Mutating a helical minibinder against a Costars domain-containing protein

A loop methionine, followed directly by a second methionine and a proline, was the most distinctive residue of the site studied here. The target was a Costars domain-containing protein from Agaricales, or possibly one domain of it, and the binder was a 91-residue minibinder. All structures and binding effects were computed, not measured, and may be mistaken.

Target sequence: MSAIKEFGVVDNSTGKYTIAYGILFEKTANTLEALNGTLRAAKKQKKVAFEKELLMMPNDRDVQVVLLEA

Starting binder sequence: SKEEEKEQRKLAKELVKILRKAYKKFIKYLKKKGRGSKKTRKKVENVYKSYVKLVKDLDAKELRENAEDIVEDLIYNFKAIEKRGIEEANQ

A model of the two together, with the target as the first chain:
């Protein structure tokens, strides 16, 4: 999940890193083979938060993925 | 429930067949375009395998709601791999 810190921005209201799924998809495309499956697993482990169960391009490009540091 | 598990296996099997066809079609397309390097084909194969694994992990509701979108998402990812392969060859 270090890519969210590297390429995301800090949301001033929460203090947490956030990134649009579409941006994360493009930035990780050479290193992750199924980002949406990885994020689904991370959400189940409470490592990230986002509003859908499974993210898909292109429709979900604007869905925010929030890094949960705990 | 047994009914949900049986439906999940049926839906996942059907979707995996569709994913396999899309994968084979895309590999054929890459070779036809002269863009089917070993590196590019391996990345496409690995993404395909990851989507098969994902589909088998979804429950019946997720499969019913997302089947078409999952296929479109796979193809989107394949095209992203192709684009990067072109960019790397140009550099």
């Amino acid at each position: 999940m270090s890519a969210i810190k590297e390429f995301g921005v800090v949301d001033n209201s929460t203090g947490k890193y956030t990134i649009a799924y579409g941006i994360l998809f493009e930035k990780t495309a050479n290193t992750l083979e199924a980002l949406n499956g990885t994020l689904r697993a991370a959400k189940k482990q409470k490592k990230v938060a986002f509003e859908k169960e499974l993210l898909m391009m292109p429709n979900d490009r604007d869905v925010q993925v929030v890094l949960l540091e705990a | 429930s047994k009914e949900e598990e049986k439906e999940q296996r049926k839906l996942a099997k059907e979707l995996v067949k569709i994913l396999r066809k899309a994968y084979k079609k895309f590999i054929k397309y890459l070779k036809k375009k002269g863009r089917g390097s070993k590196k590019t084909r391996k990345k496409v194969e690995n993404v395909y395998k990851s989507y098969v694994k994902l589909v088998k992990d979804l429950d019946a509701k997720e499969l019913r709601e997302n089947a078409e979108d999952i296929v479109e998402d796979l193809i989107y990812n394949f095209k992203a791999i192709e684009k990067r392969g072109i960019e790397e060859a140009n550099q």

Each trial mutated the working design, meaning the best design up to that point, and was compared with it.

Trial 1 made the mutations E62D and D73Y, and the predicted hold on the target was looser. Both sat in the binder's third helix, where one shortened an acidic side chain and the other replaced an acid with a bulky aromatic ring. Neither the start nor the variant could be placed reliably on the target, so contacts offered no explanation. The starting sequence remained the working design.

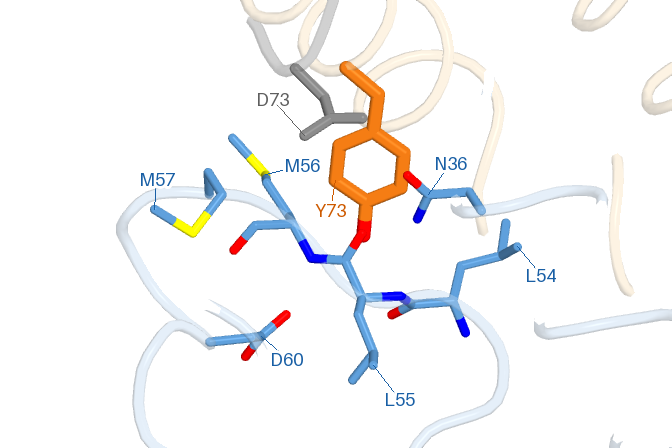
D73Y near target N36, L54, M56 and M57, with the old side chain in gray, the new one in orange and the target's residues in blue. The close-ups each come from a single predicted structure, whose polar contacts are dashed; some don't hold up in repeat predictions, and the text doesn't count them.

Trial 2 paired D57N with D73N, and the prediction came out worse. Each mutation turned an aspartate into a neutral amide of similar shape, in the binder's second and third helices respectively. The lost negative charge may have mattered, but there was again no dependable model of the complex to check this against. Neither was kept.

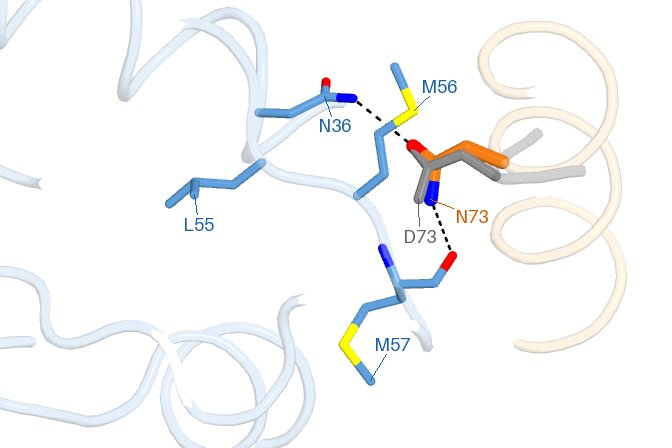
D73N beside target N36, L55, M56 and M57.

Once K43R and L54Q were made in trial 3, the binder was expected to grip the target far more tightly than the working design did. A well-defined complex now appeared, with both of these second-helix residues at the interface. Binder R43 lay against target E33, formed a salt bridge with it, and hydrogen-bonded to the backbone of target N30. Binder Q54 rested on target G37 and hydrogen-bonded to target N36, which a leucine side chain cannot do. Their separate contributions were unknown, and both were carried forward.

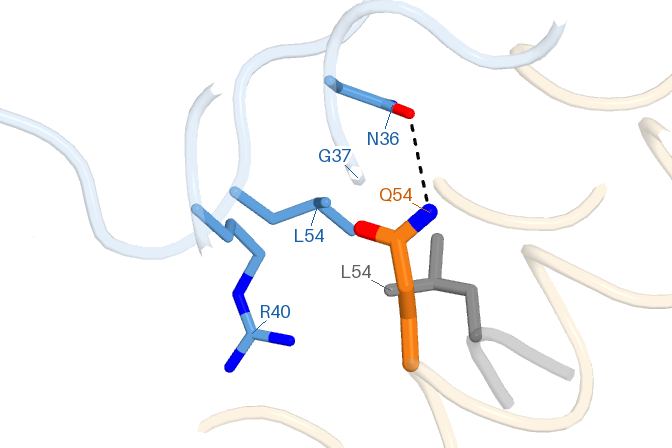
Binder L54Q with target N36, G37, R40 and L54.

For the K2N variant in trial 4, the interface was modelled to bind about as well as before. Position 2 lay at the start of the binder's first helix, and neither lysine nor asparagine made any lasting contact with the target, which probably explained the indifference. The working design was left unchanged.

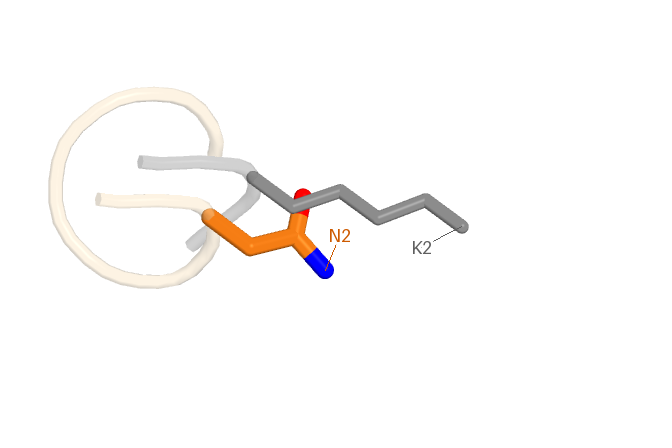
K2N, with no target residue close enough to be drawn.

Applied together in trial 5, Y51K and L58R were predicted to be highly detrimental to binding. Binder Y51, in the second helix, had hydrogen-bonded to target N36, while binder L58, in the following loop, had grazed target R40, E53 and L54. The variant had no reliable placement. Adding positive charge near a target helix that carries R40 and K44 may have caused repulsion, though neither mutation could be blamed individually. Both were dropped.

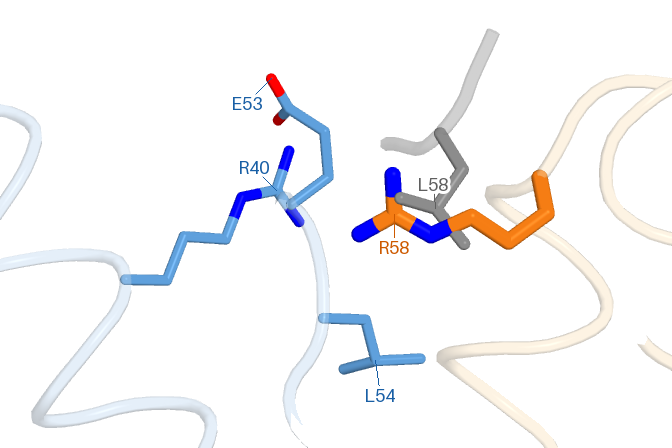
L58R near target R40, E53 and L54.

Trial 6 evaluated A80S, and its computed effect on binding was favorable. This third-helix residue sat against target F25 both as alanine and as serine, so the mutation added a hydroxyl while keeping the side chain small. No new hydrogen bond appeared, and binder R84 lost its bond to target N30, so the contacts did not account for the gain. A80S joined the working design.

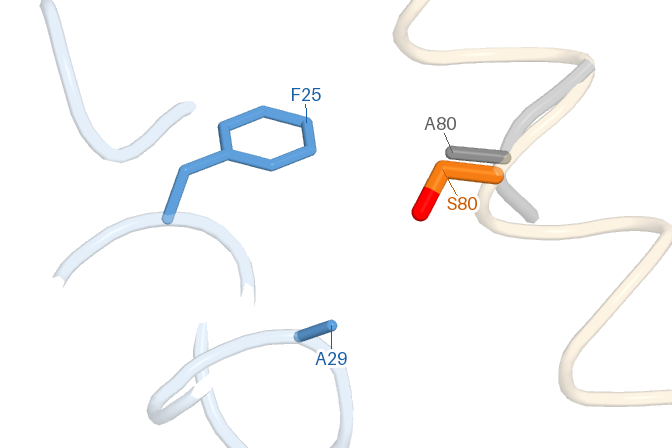
A80S beside target F25 and A29.

The mutation in trial 7 was Q54L, and the predicted hold on the target became much looser. Binder Q54 had fitted against target N36 and G37 and hydrogen-bonded to N36, whereas the restored leucine leaned on the target's own L54. Binder R43 also lost target E33, and binder Y51 lost its bond to target N36. New contacts from binder L58 and E62 to target R40 did not compensate. This single reversal suggested that a polar amide at position 54 helped seat the whole second helix, and the glutamine stayed.

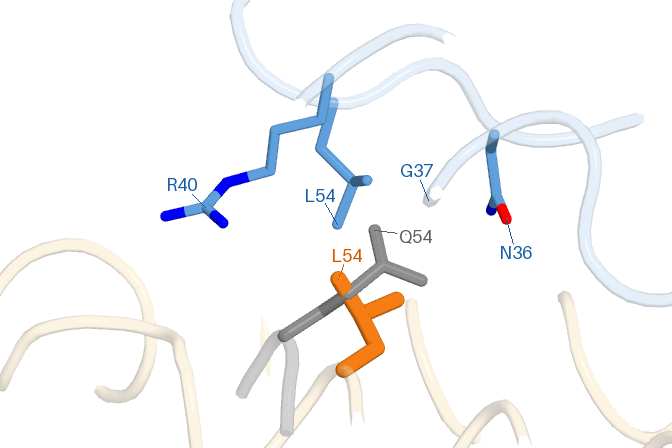
Binder Q54L among target N36, G37, R40 and L54.

Trial 8 combined K2N with Y51E, and predicted binding was better. Binder N2 stayed clear of the target, and binder E51 hydrogen-bonded to target N36 as the tyrosine had. Binder Q54 shifted from target N36 to a hydrogen bond with target R40 and a contact with target L54, which binder I70 no longer touched. Binder D57 also came against target R40. Since K2N alone had made little difference earlier, Y51E was the likelier cause, perhaps because an acid suited the basic residues on that target helix. Both mutations were kept.

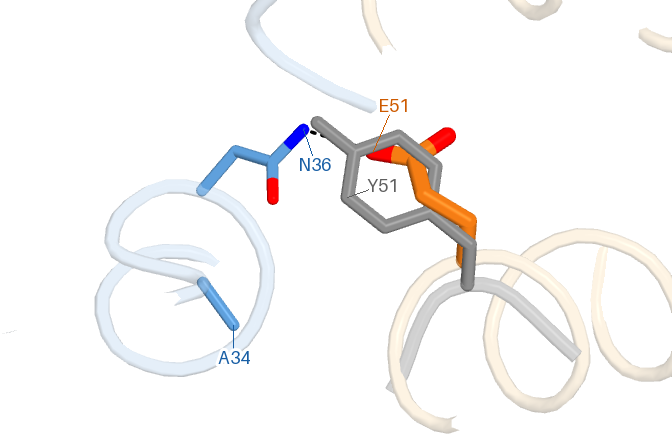
Y51E next to target A34 and N36.

With L58D and E72L made in trial 9, the binder was expected to grip far more loosely than the working design. Binder L58 had only brushed target R40, E53 and L54, and binder E72, in the third helix, had rested on target P58. The variant could not be positioned with any certainty. An aspartate might have been unwelcome beside the target's acidic E53 and nonpolar L54, but this trial alone could not separate the mutations. Neither was adopted.

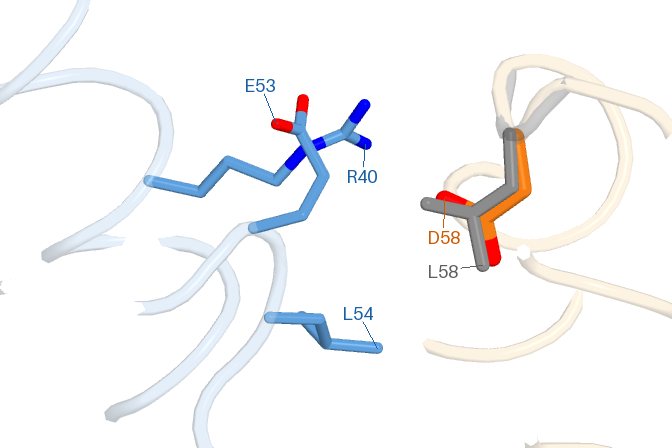
L58D near target R40, E53 and L54, with the variant laid onto the earlier design's pose.

For the N77Q variant in trial 10, the interface was predicted to bind better. Binder N77, in the third helix, had touched target F25, and glutamine kept that contact while adding a hydrogen bond to target N36. The extra methylene presumably gave the amide the reach it needed. The second helix gained contacts too, with binder R43 bonding to the backbone of target L32, and binder V47 and Q54 settling against target A34 and G37 respectively. N77Q was carried forward.

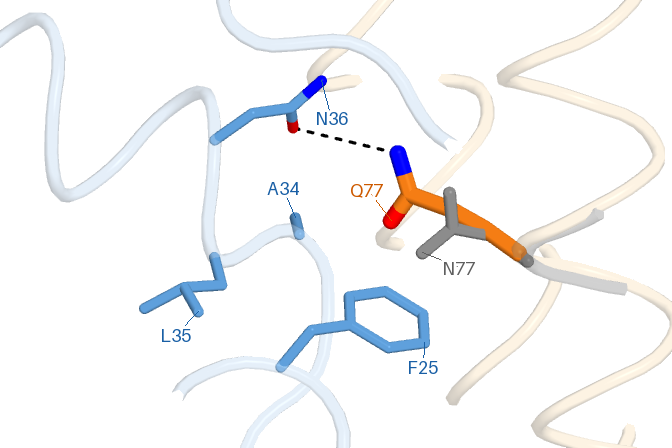
N77Q with target F25, A34, L35 and N36.

In trial 11, E51K and R84K were predicted to be severely detrimental to binding. Binder E51 had by then been in only light contact with target N36, while binder R84, in the third helix, had formed a salt bridge with target E26 and lain against target A29. No trustworthy complex emerged for the variant. Lysine preserved the charge at position 84 but reversed it at 51, echoing trial 5, although the loss of arginine's broad guanidinium group could also have contributed. The pair was discarded.

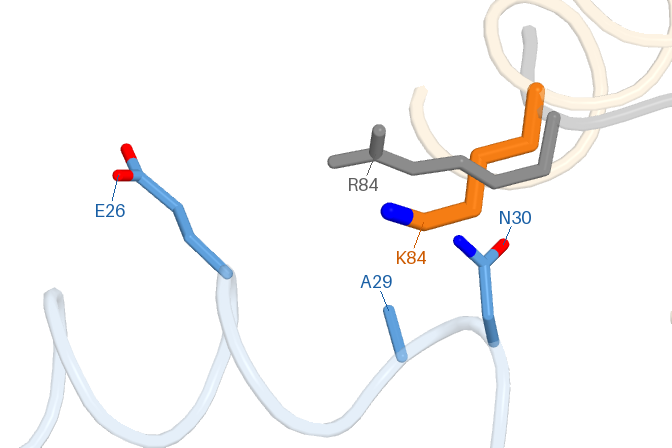
R84K beside target E26, A29 and N30.

Trial 12 evaluated E72L alone, and the computed effect was roughly neutral. The glutamate's contact with target P58 gave way to a glancing one between leucine and target M57. Binder R43 lost its salt bridge and its bonds to the target backbone, while binder E51 and R84 gained hydrogen bonds to target N36 and the N30 backbone respectively. The result pointed to L58D as the main problem in trial 9, though that trial predated N77Q. The working design kept E72.

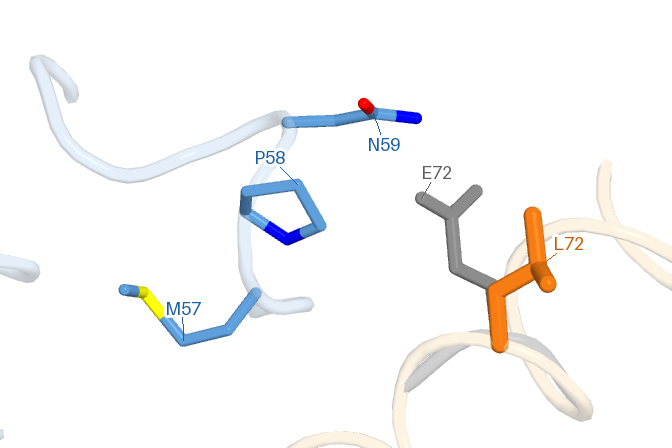
E72L near target M57, P58 and N59.

Trial 13 introduced D73R and S80D, and the modelled hold on the target was much looser. Binder D73 had linked two parts of the site, hydrogen-bonding to target N36 and the backbone of target M57 while lying against target M56. Binder S80 had touched target F25. The variant lacked a credible placement. A long, positive arginine probably could not replace a short hydrogen-bond acceptor, and a carboxylate may have suited the phenylalanine ring poorly. Either could have caused the loss, and neither was kept.

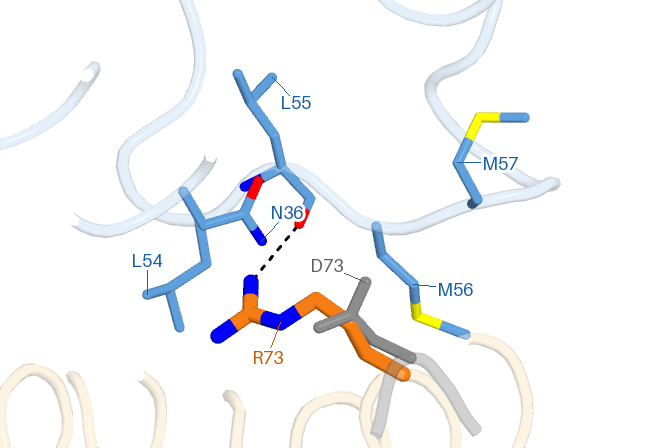
D73R among target N36, L54, L55, M56 and M57.

Trial 14 put Q54L together with D73N, and the prediction was far worse. Leucine at binder position 54 still touched target L54 but gave up target G37 and the hydrogen bond to target R40. Binder N73 retained the contacts with target M56 and M57 but not the bond to target N36. As in trial 7, binder R43 lost contacts while binder E62 paired with target R40. Because Q54L alone had already caused a large loss, the cost of D73N remained uncertain. Both were rejected.

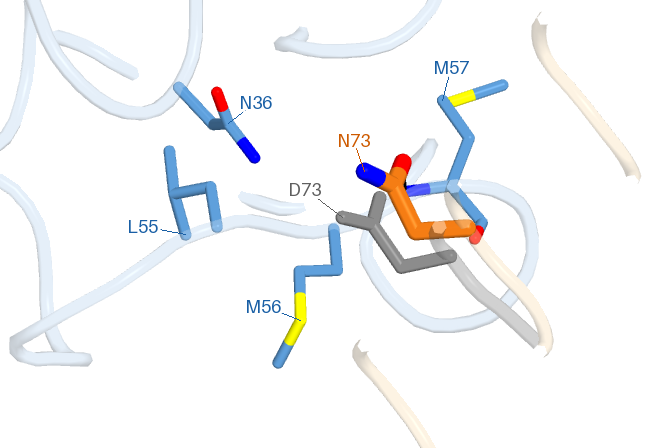
D73N with target N36, L55, M56 and M57.

Once I81V was made in trial 15, the binder was expected to grip about as tightly as the working design. Isoleucine and the smaller valine both merely skimmed target E33 from the third helix, so the missing carbon seemed to matter little. Contacts at binder R43, E51 and R84 shifted as they had in trial 12. I81 was retained.

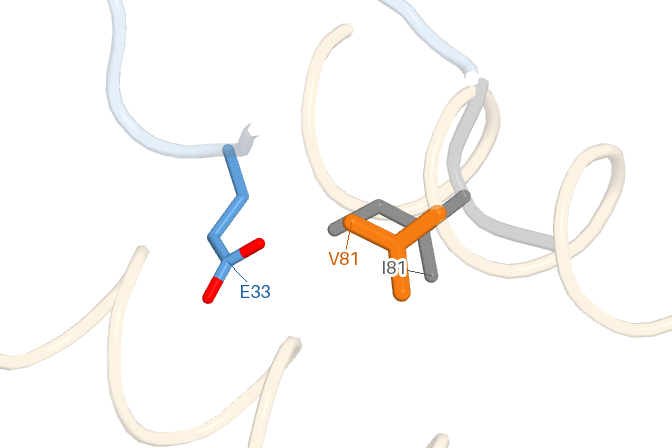
I81V beside target E33.

For the S50T and E72F variant in trial 16, predicted binding was essentially no different. Binder S50, in the second helix, had lightly touched target A34 and G37, and threonine, with its added methyl, sat more fully on A34. Binder F72 left target P58 and only grazed target M57. Gains elsewhere, including binder L58 meeting target L54, may have offset the polar contacts lost by binder R43. Neither mutation was carried forward.

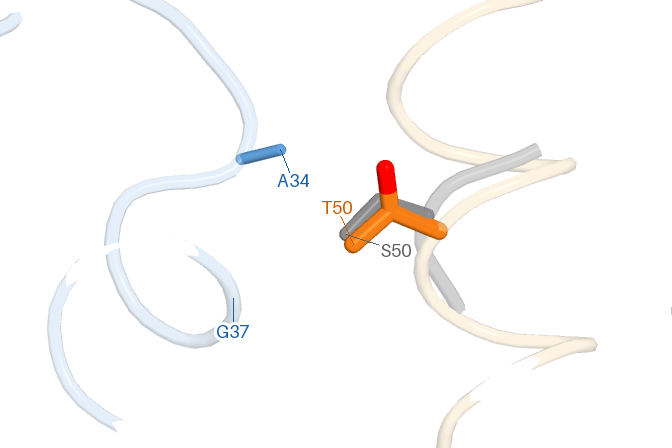
S50T next to target A34 and G37.

The best design overall was the one from trial 10, carrying K2N, K43R, Y51E, L54Q, N77Q and A80S. It had a confidently modelled interface and was predicted to bind far better than the start.

Final binder sequence: SNEEEKEQRKLAKELVKILRKAYKKFIKYLKKKGRGSKKTRKRVENVYKSEVKQVKDLDAKELRENAEDIVEDLIYQFKSIEKRGIEEANQ

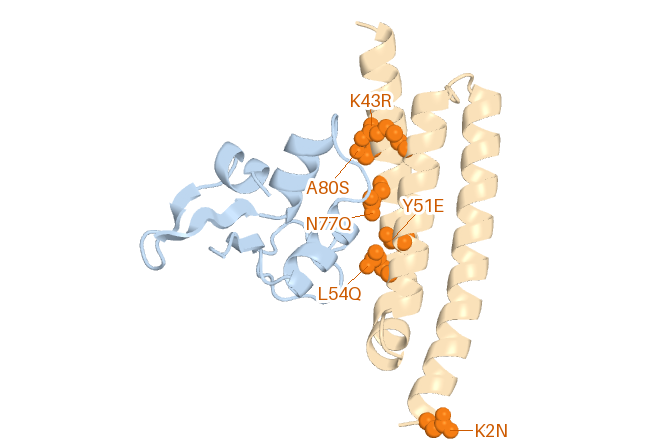
The whole final complex, with the target in pale blue, the binder in pale orange and the side chains that differ from the start as orange spheres.

The predictions favored a binder that laid two helices across the site and offered polar partners to target N36 and R40. The clearest support was for glutamine at binder positions 54 and 77 and a small serine at 80 against target F25, followed by glutamate at 51. Binder D73 joined target N36 to the methionine loop, and every variant replacing it fared worse, though always with a second mutation. Binder N66, D69, I70 and Y76 covered that loop but were never varied. Complementary charges completed the interface, with binder D57 facing target R40 and K44, binder R84 facing target E26, and binder R43 facing target E33, although that last salt bridge could vanish at little predicted cost.

Binder positions 2, 50, 72 and 81 tolerated the substitutions tried. The predictions argued most directly against leucine at binder position 54 and, on the weaker evidence of paired mutations, against lysine at 51, either charge at 58 and aspartate at 80.